# Designing an antibody against a Paludibacter DUF4974 protein

The target is a DUF4974 domain-containing protein from Paludibacter, and the sequence used may represent just one of its domains.

Target sequence: MNYRKWTLTFFFITTFTVAQSQNIGKTKLEWNYNGTLDNVLKAIGDDYNIHFVYDSLQLQNINVTYYAFEENTLSRLFDEWKNQWNLFSYVEKDRTVLITNKPLTHNERKERITELTKK

The binder is an antibody Fv, made of heavy and light variable domains.

Starting design: VH: QVQLVQSGPEVKKPGASVKVSCKASGYNSKYAYYSWVRQAPGQGLEWLGWIASYDGKTNYAQKFQGRVTMTTDTSTSTASMELRSLRSDDTAVYYCARFTPFIFQKSGGNQPTEYPPWGQGTLVTVSS VL: DIQMTQSPVSLSASVGDRVTITCRASQSIGGFLNWYQQKPGRAPKLLIYYAKNLQTGGPSRFSGRGSETEFSLTISSLQPEDFATYYCQQLGKGTLTFGQGTKLEIK

Predicted complex (target, then binder):
């Protein structure tokens, strides 16, 4: 067995492990969405395996229509609702995104996620 | 509120080019798109294409592919459309309309009276 | 490009009538269809977005229905100010194509 065969095997294993790491904000939205923000977040979460954490009462009055004219990234959506409605999006570990109606510090985000998920 | 103000009317000869500009005032999302639509006298609305402000990406209607160029200048909040090799059947009012891929509406609150905003239109006349 | 076919091309009706305008897409666009109202000498004005949603400030006598390929705009009780041309526009496939328009004339 020559040296090159073993080198290629290690590259495959390493490449596979690294390929599982992905920036949620670079997710390209391929579909049109329409509904309440609560329902749109559920649909996006289902489509892209993202765990959105938020207080649904804070979002119930917002309706969203998204037109997939091109594959816009999820970070563009986050930036738009921050600019328009002061909704803050925090990408956390384990493919979790916390959405709040005010800015939070690092520790406040951890506490808020625990609070909202302990239901 | 956002307002779109277009450049003034143009008179051109066949074979020339025309450039119509569209300046946005008020809130200007960097993720806005500018759509260009024309209307010949007595005719319906015809879409020419859109341009994305963020990265300058364009999508042109098949009919205008190769004859149209769209640009944006985010520092001046201005979109422009150039139509080349003009023919008499290019005589029309040319509109810009600004939109974002995201429409957000709040229940029971104050809302914009017009969305997406349209410019006032620019008459382009092509005659010998 | 997606073809949008409106029917009728024109119609005349009396004040108080119920009128319906239809729009067919050459392929499915989900609910991503807008309706515009245009009066002579004016830019088009958004009336209905996402097939059924009345734009804020629009009169409640206007309603939209449909999905996929077949859509309609209904005016429940026609008013004199409803004299206009109506256009559907699809937004579901990366282009923004219009129907040919329906001219509504008030008797």
């Amino acid at each position: 067995m020559n040296y090159r065969k073993w080198t290629l095997t290690f590259f495959f294993i390493t490449t596979f492990t690294v390929a599982q790491s992905q920036n949620i904000g670079k997710t390209k939205l391929e579909w049109n969405y329409n509904g309440t923000l609560d329902n749109v977040l559920k649909a996006i979460g289902d489509d892209y395996n993202i765990h959105f954490v938020y207080d649904s009462l804070q979002l119930q009055n917002i309706n969203v229509t998204y037109y997939a004219f091109e594959e816009n990234t999820l970070s563009r959506l986050f930036d738009e609702w921050k600019n328009q409605w002061n909704l803050f999006s925090y990408v956390e570990k384990d493919r979790t995104v916390l959405i709040t109606n005010k800015p939070l510090t690092h520790n406040e985000r951890k506490e808020r996620i625990t609070e909202l998920t302990k239901k | 509120q956002v307002q779109l103000v277009q450049s003034g009317p143009e008179v051109k000869k066949p074979g020339a080019s025309v450039k119509v500009s569209c300046k946005a005032s008020g809130y200007n999302s960097k993720y806005a798109y500018y759509s260009w639509v024309r209307q010949a006298p007595g005719q319906g609305l015809e879409w020419l294409g859109w341009i994305a402000s963020y990265d300058g990406k364009t999508n042109y209607a098949q009919k205008f592919q190769g004859r149209v160029t769209m640009t944006t200048d985010t520092s001046t909040s201005t979109a422009s459309m150039e139509l080349r090799s003009l023919r008499s059947d290019d005589t029309a009012v040319y509109y810009c309309a600004r939109f974002t891929p995201f429409i957000f509406q709040k229940s029971g609150g104050n809302q914009p009276t017009e969305y997406p905003p349209w410019g006032q239109g620019t008459l382009v006349t092509v005659s010998s | 490009d997606i073809q949008m076919t409106q029917s009728p091309v024109s119609l005349s009706a009396s004040v108080g009538d119920r009128v319906t305008i239809t729009c067919r897409a050459s392929q499915s666009i989900g609910g991503f269809l807008n309706w515009y109202q245009q009066k002579p000498g004016r830019a088009p004005k958004l009336l209905i977005y996402y097939a059924k949603n009345l734009q804020t400030g629009g009169p409640s006598r206007f309603s939209g229905r449909g999905s996929e390929t077949e859509f309609s705009l209904t005016i429940s009780s026609l008013q004199p100010e409803d004299f206009a041309t109506y256009y559907c526009q699809q937004l579901g496939k990366g282009t923004l194509t219009f129907g040919q328009g329906t001219k509504l004339e008030i008797k």

The site includes a strand running from I62 to Y67, the following loop with F69 and E70, a helical face from R76 to W85, and a stretch around N32. Antibody residues carry the prefix H: or L: and are numbered sequentially along each chain; target residues have no prefix. Each mutant is built from and compared with the template, the best design so far. All structures and binding outcomes here come from computation, not measurement.

## 1. What is the verdict on H:Q105V with H:S107I?

Detrimental, by prediction. In the template, these CDR-H3 residues form backbone-to-backbone hydrogen bonds, H:Q105 with N63 and H:S107 with N61. The mutant has no reliable docked structure. Valine and isoleucine can make the same backbone bonds, so the contacts do not explain the decline, and neither swap can be singled out.

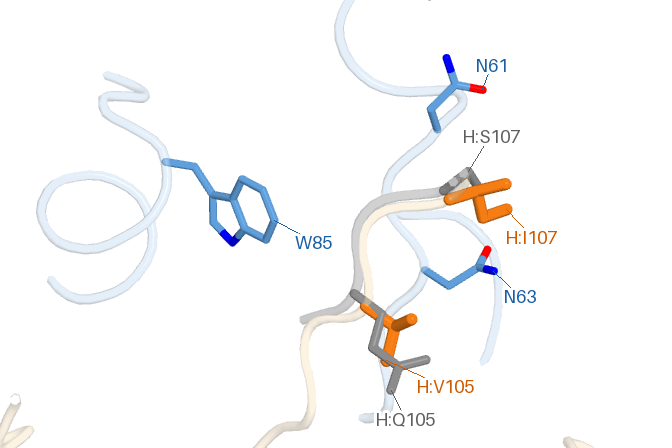
H:Q105V and H:S107I near N61, N63 and W85, with old side chains in gray, new ones in orange and target residues in blue. Throughout, dashed lines are the polar contacts of just the one model drawn; the text counts only contacts that most of the models share.

## 2. If H:F104S were built, would it bind better than the template?

Probably not; it is predicted to fall short. H:F104, in CDR-H3, nestles among V64, L77, E80, W81 and W85, a largely hydrophobic patch between strand and helix. With serine, the antibody finds no convincing placement. A small polar side chain presumably cannot fill the space the ring occupies.

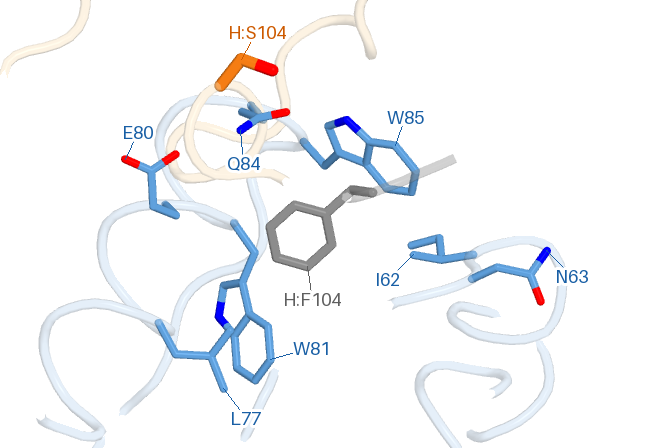
H:F104S laid onto the template's pose, near L77, E80, W81 and W85.

## 3. Is H:Y31E worth pursuing for binding?

No, its predicted binding is worse. H:Y31 in CDR-H1 lies against R76, D79 and E80 on the helix and hydrogen-bonds to D79. The mutant's position on the target is uncertain. Glutamate gives up the ring and brings negative charge toward two acidic residues, and either effect could account for the loss.

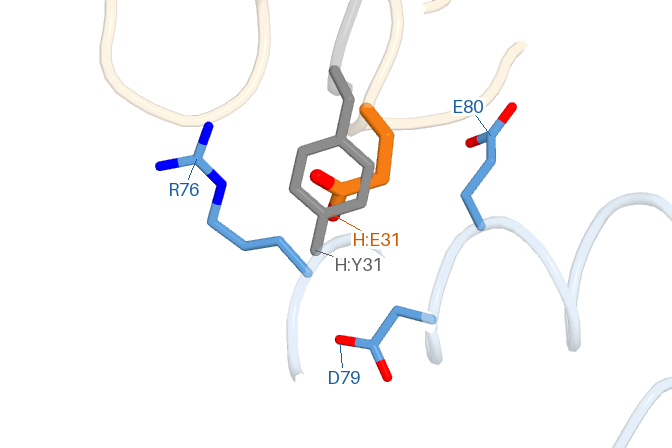
H:Y31E beside R76, D79 and E80.

## 4. Is H:P101K predicted to strengthen or weaken binding?

It is predicted to weaken it. H:P101 touches the rings of Y66 and F69, and its backbone hydrogen-bonds to that of Y67. No dependable complex emerges with lysine. Proline probably both stiffens CDR-H3 and fits these aromatic neighbors, roles that suit a flexible, charged side chain poorly.

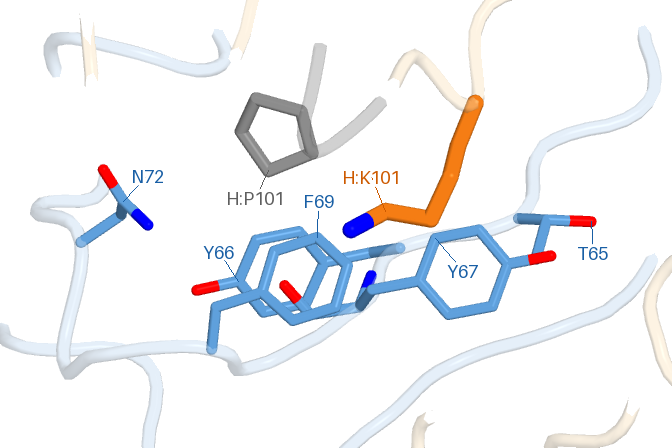
H:P101K laid onto the template's pose, near Y66, Y67 and F69.

## 5. Is it true that H:Y33Q with H:D55W would leave binding unaffected?

No, predicted binding drops. H:Y33 in CDR-H1 rests on E70 and hydrogen-bonds to E70 and N72. H:D55 in CDR-H2 forms a salt bridge with R76, though it also sits near the like charge of E70. The mutant cannot be placed with confidence. Glutamine's shorter reach or tryptophan's bulk and lack of charge could be responsible.

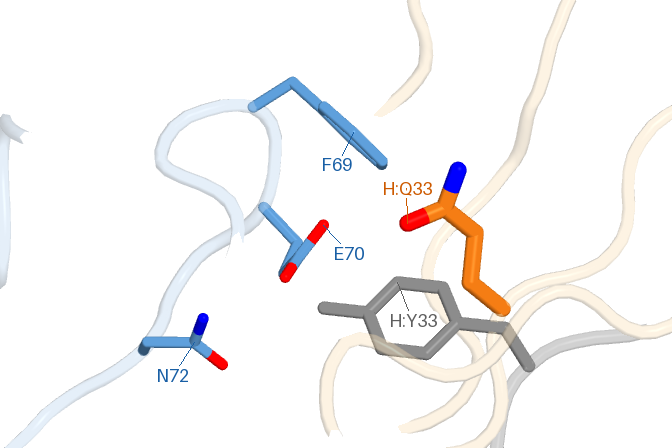
H:Y33Q near F69, E70 and N72.

## 6. What is the verdict on H:Q105E with L:F32A?

Strongly beneficial, by prediction, and this mutant becomes the template. H:E105 keeps the backbone bond to N63. In CDR-L1, L:F32 touches N32, Y33, T65 and Y67, whereas alanine touches only Y67. Elsewhere, L:Y50 gains contact with N32, and L:G94 gains a backbone-to-backbone bond with F69. Removing the large ring may let the light chain settle more comfortably, although the two swaps share the credit.

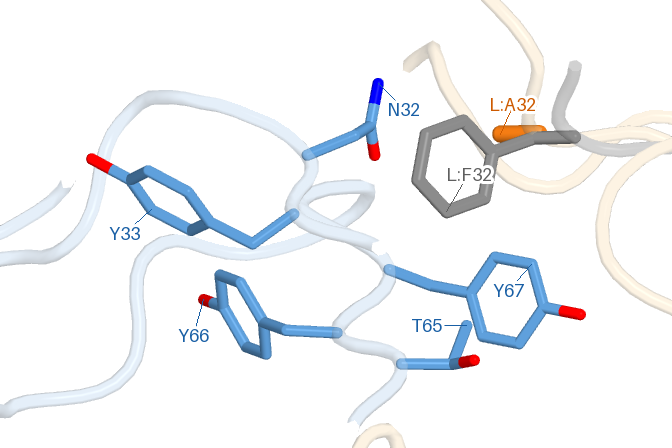
L:F32A near N32, Y33, T65 and Y67.

## 7. If L:A32V were built, would it bind better than the template?

Very unlikely; it is predicted to fall far short. Valine keeps alanine's contact with Y67 and adds one with N32, but L:L96 loses touch with F69. The branched side chain may crowd a tight spot and shift the light chain. An added contact need not mean a better fit.

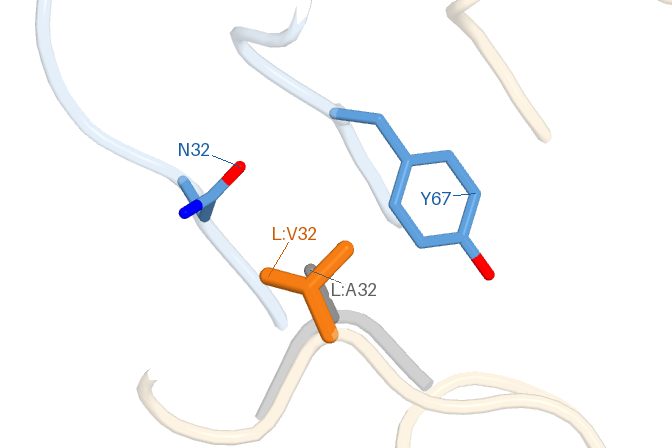
L:A32V beside N32 and Y67.

## 8. Is H:Y31H worth pursuing for binding?

Not for binding, which is predicted to stay about the same, so tyrosine remains. Histidine still lies against R76 and D79 and still hydrogen-bonds to D79, losing only the contact with E80. Together with the glutamate result, this suggests that a ring able to donate a hydrogen bond is enough here.

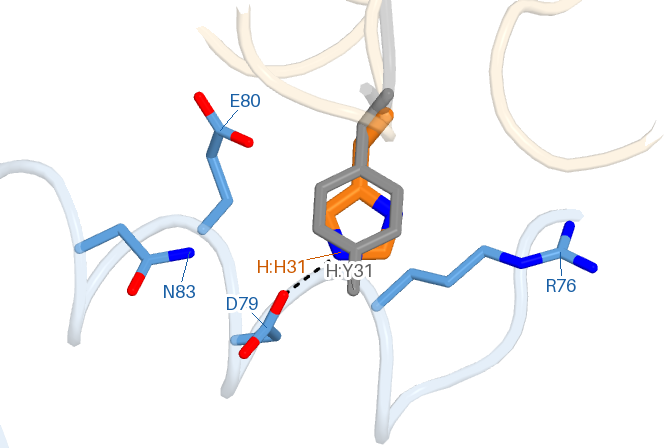
H:Y31H near R76, D79, E80 and N83.

## 9. Is L:A32V with L:G92E predicted to strengthen or weaken binding?

It is predicted to weaken it. Valine again reaches both N32 and Y67. In CDR-L3, L:G92 only grazes N32, A68 and F69, while glutamate hydrogen-bonds to N32. L:L91 gains contact with F69, but H:W50 loses E70, H:P101 loses F69, and L:Y50 loses its backbone hydrogen bond with Y67. The drop is milder than with valine alone, so glutamate may partly compensate.

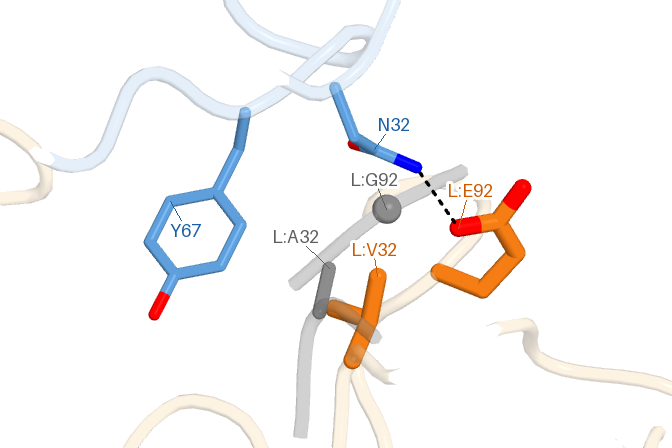
L:A32V and L:G92E near N32 and Y67.

## 10. Is it true that H:E105V would leave binding unaffected?

No, predicted binding rises, and this mutant becomes the template. Both residues make the same backbone bond with N63, so the contacts do not explain the gain. Valine's preference for extended strands may help CDR-H3 pair with the target. It also appears in the weaker first mutant, but there it comes with H:S107I and a different light chain.

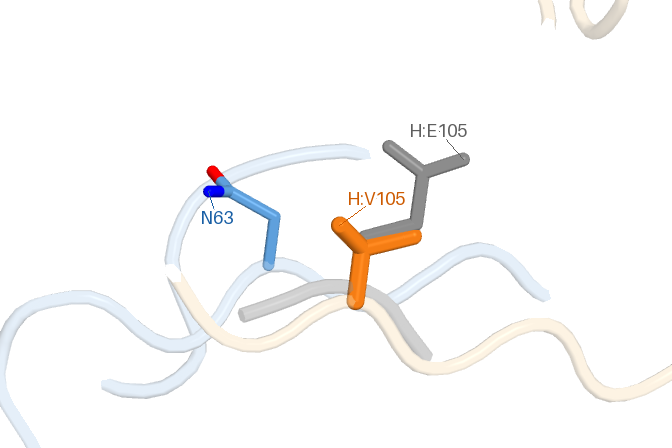
H:E105V beside N63.

## 11. What is the verdict on H:F104S with L:G92Y?

Strongly detrimental, by prediction. In this template, H:F104 sits against I62, V64 and W85, while L:G92 just brushes A68 and F69. The mutant yields no trustworthy complex. Losing the phenylalanine is a plausible cause, given the earlier result for serine alone, and tyrosine's own effect remains unknown.

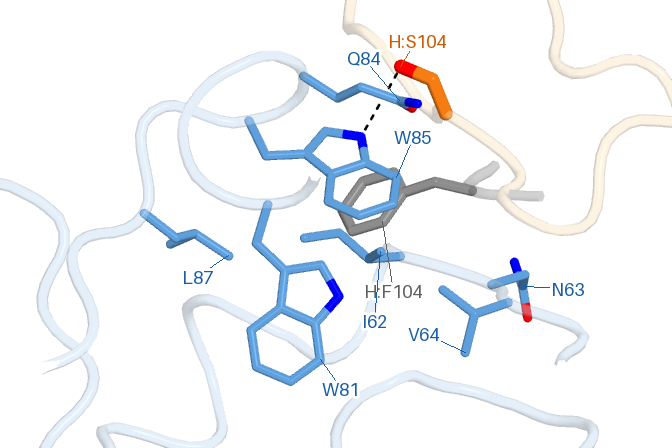
H:F104S near I62, V64, W81 and W85.

## 12. If L:G30E with L:G94K were built, would it bind better than the template?

Most likely, yes; the prediction improves, and this mutant becomes the template. L:G30 in CDR-L1 has no consistent contact, but glutamate forms a salt bridge with R4 and hydrogen bonds with N32, including its backbone. In CDR-L3, lysine gives up the backbone bond of L:G94 with F69 and hardly touches that residue. The new polar contacts are an appealing explanation, but neither swap is tested alone.

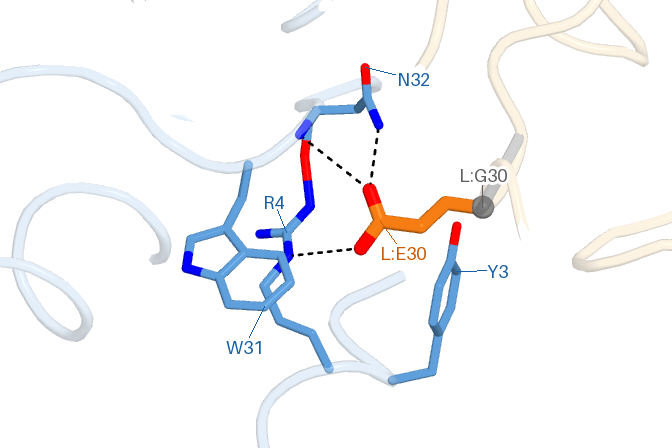
L:G30E near Y3, R4, W31 and N32.

## 13. Is L:N53R with L:K94G worth pursuing for binding?

No, its predicted binding is much worse. L:N53 in CDR-L2 hydrogen-bonds to N34, and L:K94 only skims F69. The mutant has no clear docking position. Arginine may be too long for this spot, or lysine may matter more than its faint contact suggests.

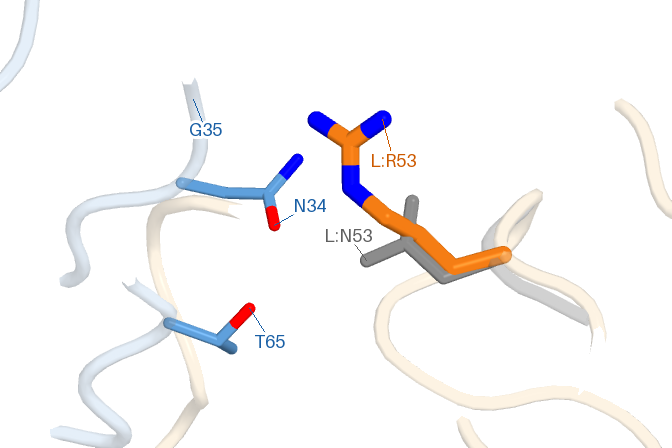
L:N53R laid onto the template's pose, near N34, G35 and T65.

## 14. Is L:A32V with L:N53R predicted to strengthen or weaken binding?

It is predicted to weaken it greatly. Arginine keeps the hydrogen bond to N34 and also touches N63, while valine adds N32 to its contact with Y67. However, H:F104 loses W81, L:E30 loses its bond to the N32 backbone, and L:N34 loses its bond to Y67. The larger side chains may displace the antibody. Valine alone causes a large drop in an earlier template, so arginine's share is unclear.

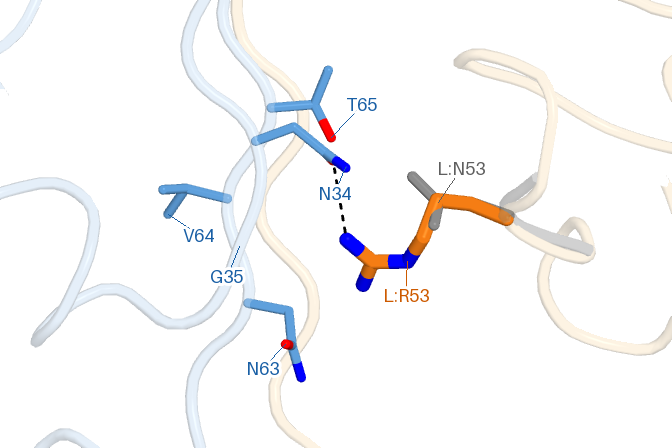
L:N53R near N34, N63 and T65.

## Which design comes out best?

Mutant 12 does. Relative to the start, it carries H:Q105V, L:G30E, L:F32A and L:G94K. Its predicted binding is far better, and its interface is modelled with confidence.

Final design: VH: QVQLVQSGPEVKKPGASVKVSCKASGYNSKYAYYSWVRQAPGQGLEWLGWIASYDGKTNYAQKFQGRVTMTTDTSTSTASMELRSLRSDDTAVYYCARFTPFIFVKSGGNQPTEYPPWGQGTLVTVSS VL: DIQMTQSPVSLSASVGDRVTITCRASQSIEGALNWYQQKPGRAPKLLIYYAKNLQTGGPSRFSGRGSETEFSLTISSLQPEDFATYYCQQLGKKTLTFGQGTKLEIK

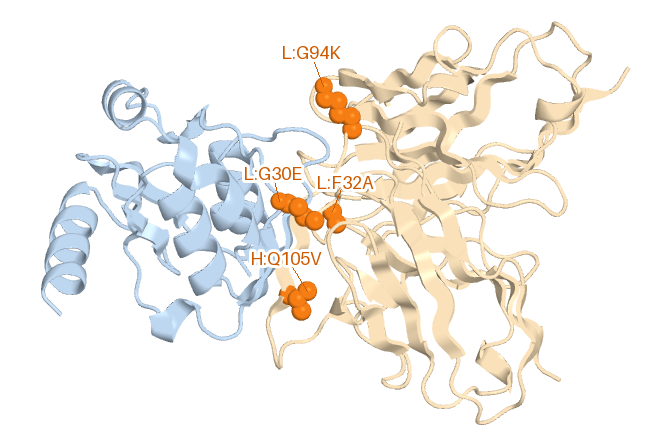
The final complex, with the target in pale blue, the antibody in pale orange and side chains that differ from the start as orange spheres.

## What does this target want from a binder?

The predictions favor a CDR-H3 that runs along the target's strand, pairing backbone to backbone with N61, N63, T65 and Y67. Within it, they favor proline at H:101 against Y66 and F69, a large hydrophobic ring at H:104 near V64, L77, W81 and W85, and valine over glutamate at H:105. On the helix, tyrosine or histidine at H:31 suits D79. H:F102 against the helix, and H:W50 and H:K57 around F69 and E70, also contribute contacts but are never varied.

In the light chain, the predictions favor a small residue at L:32 beside Y67. They also favor glutamate at L:30, facing R4 and N32, as a pair with lysine at L:94.

They argue against serine at H:104, lysine at H:101, glutamate at H:31 and valine at L:32. Arginine at L:53 and the replacement of H:Y33 and H:D55 also look risky, though that evidence comes only from paired swaps.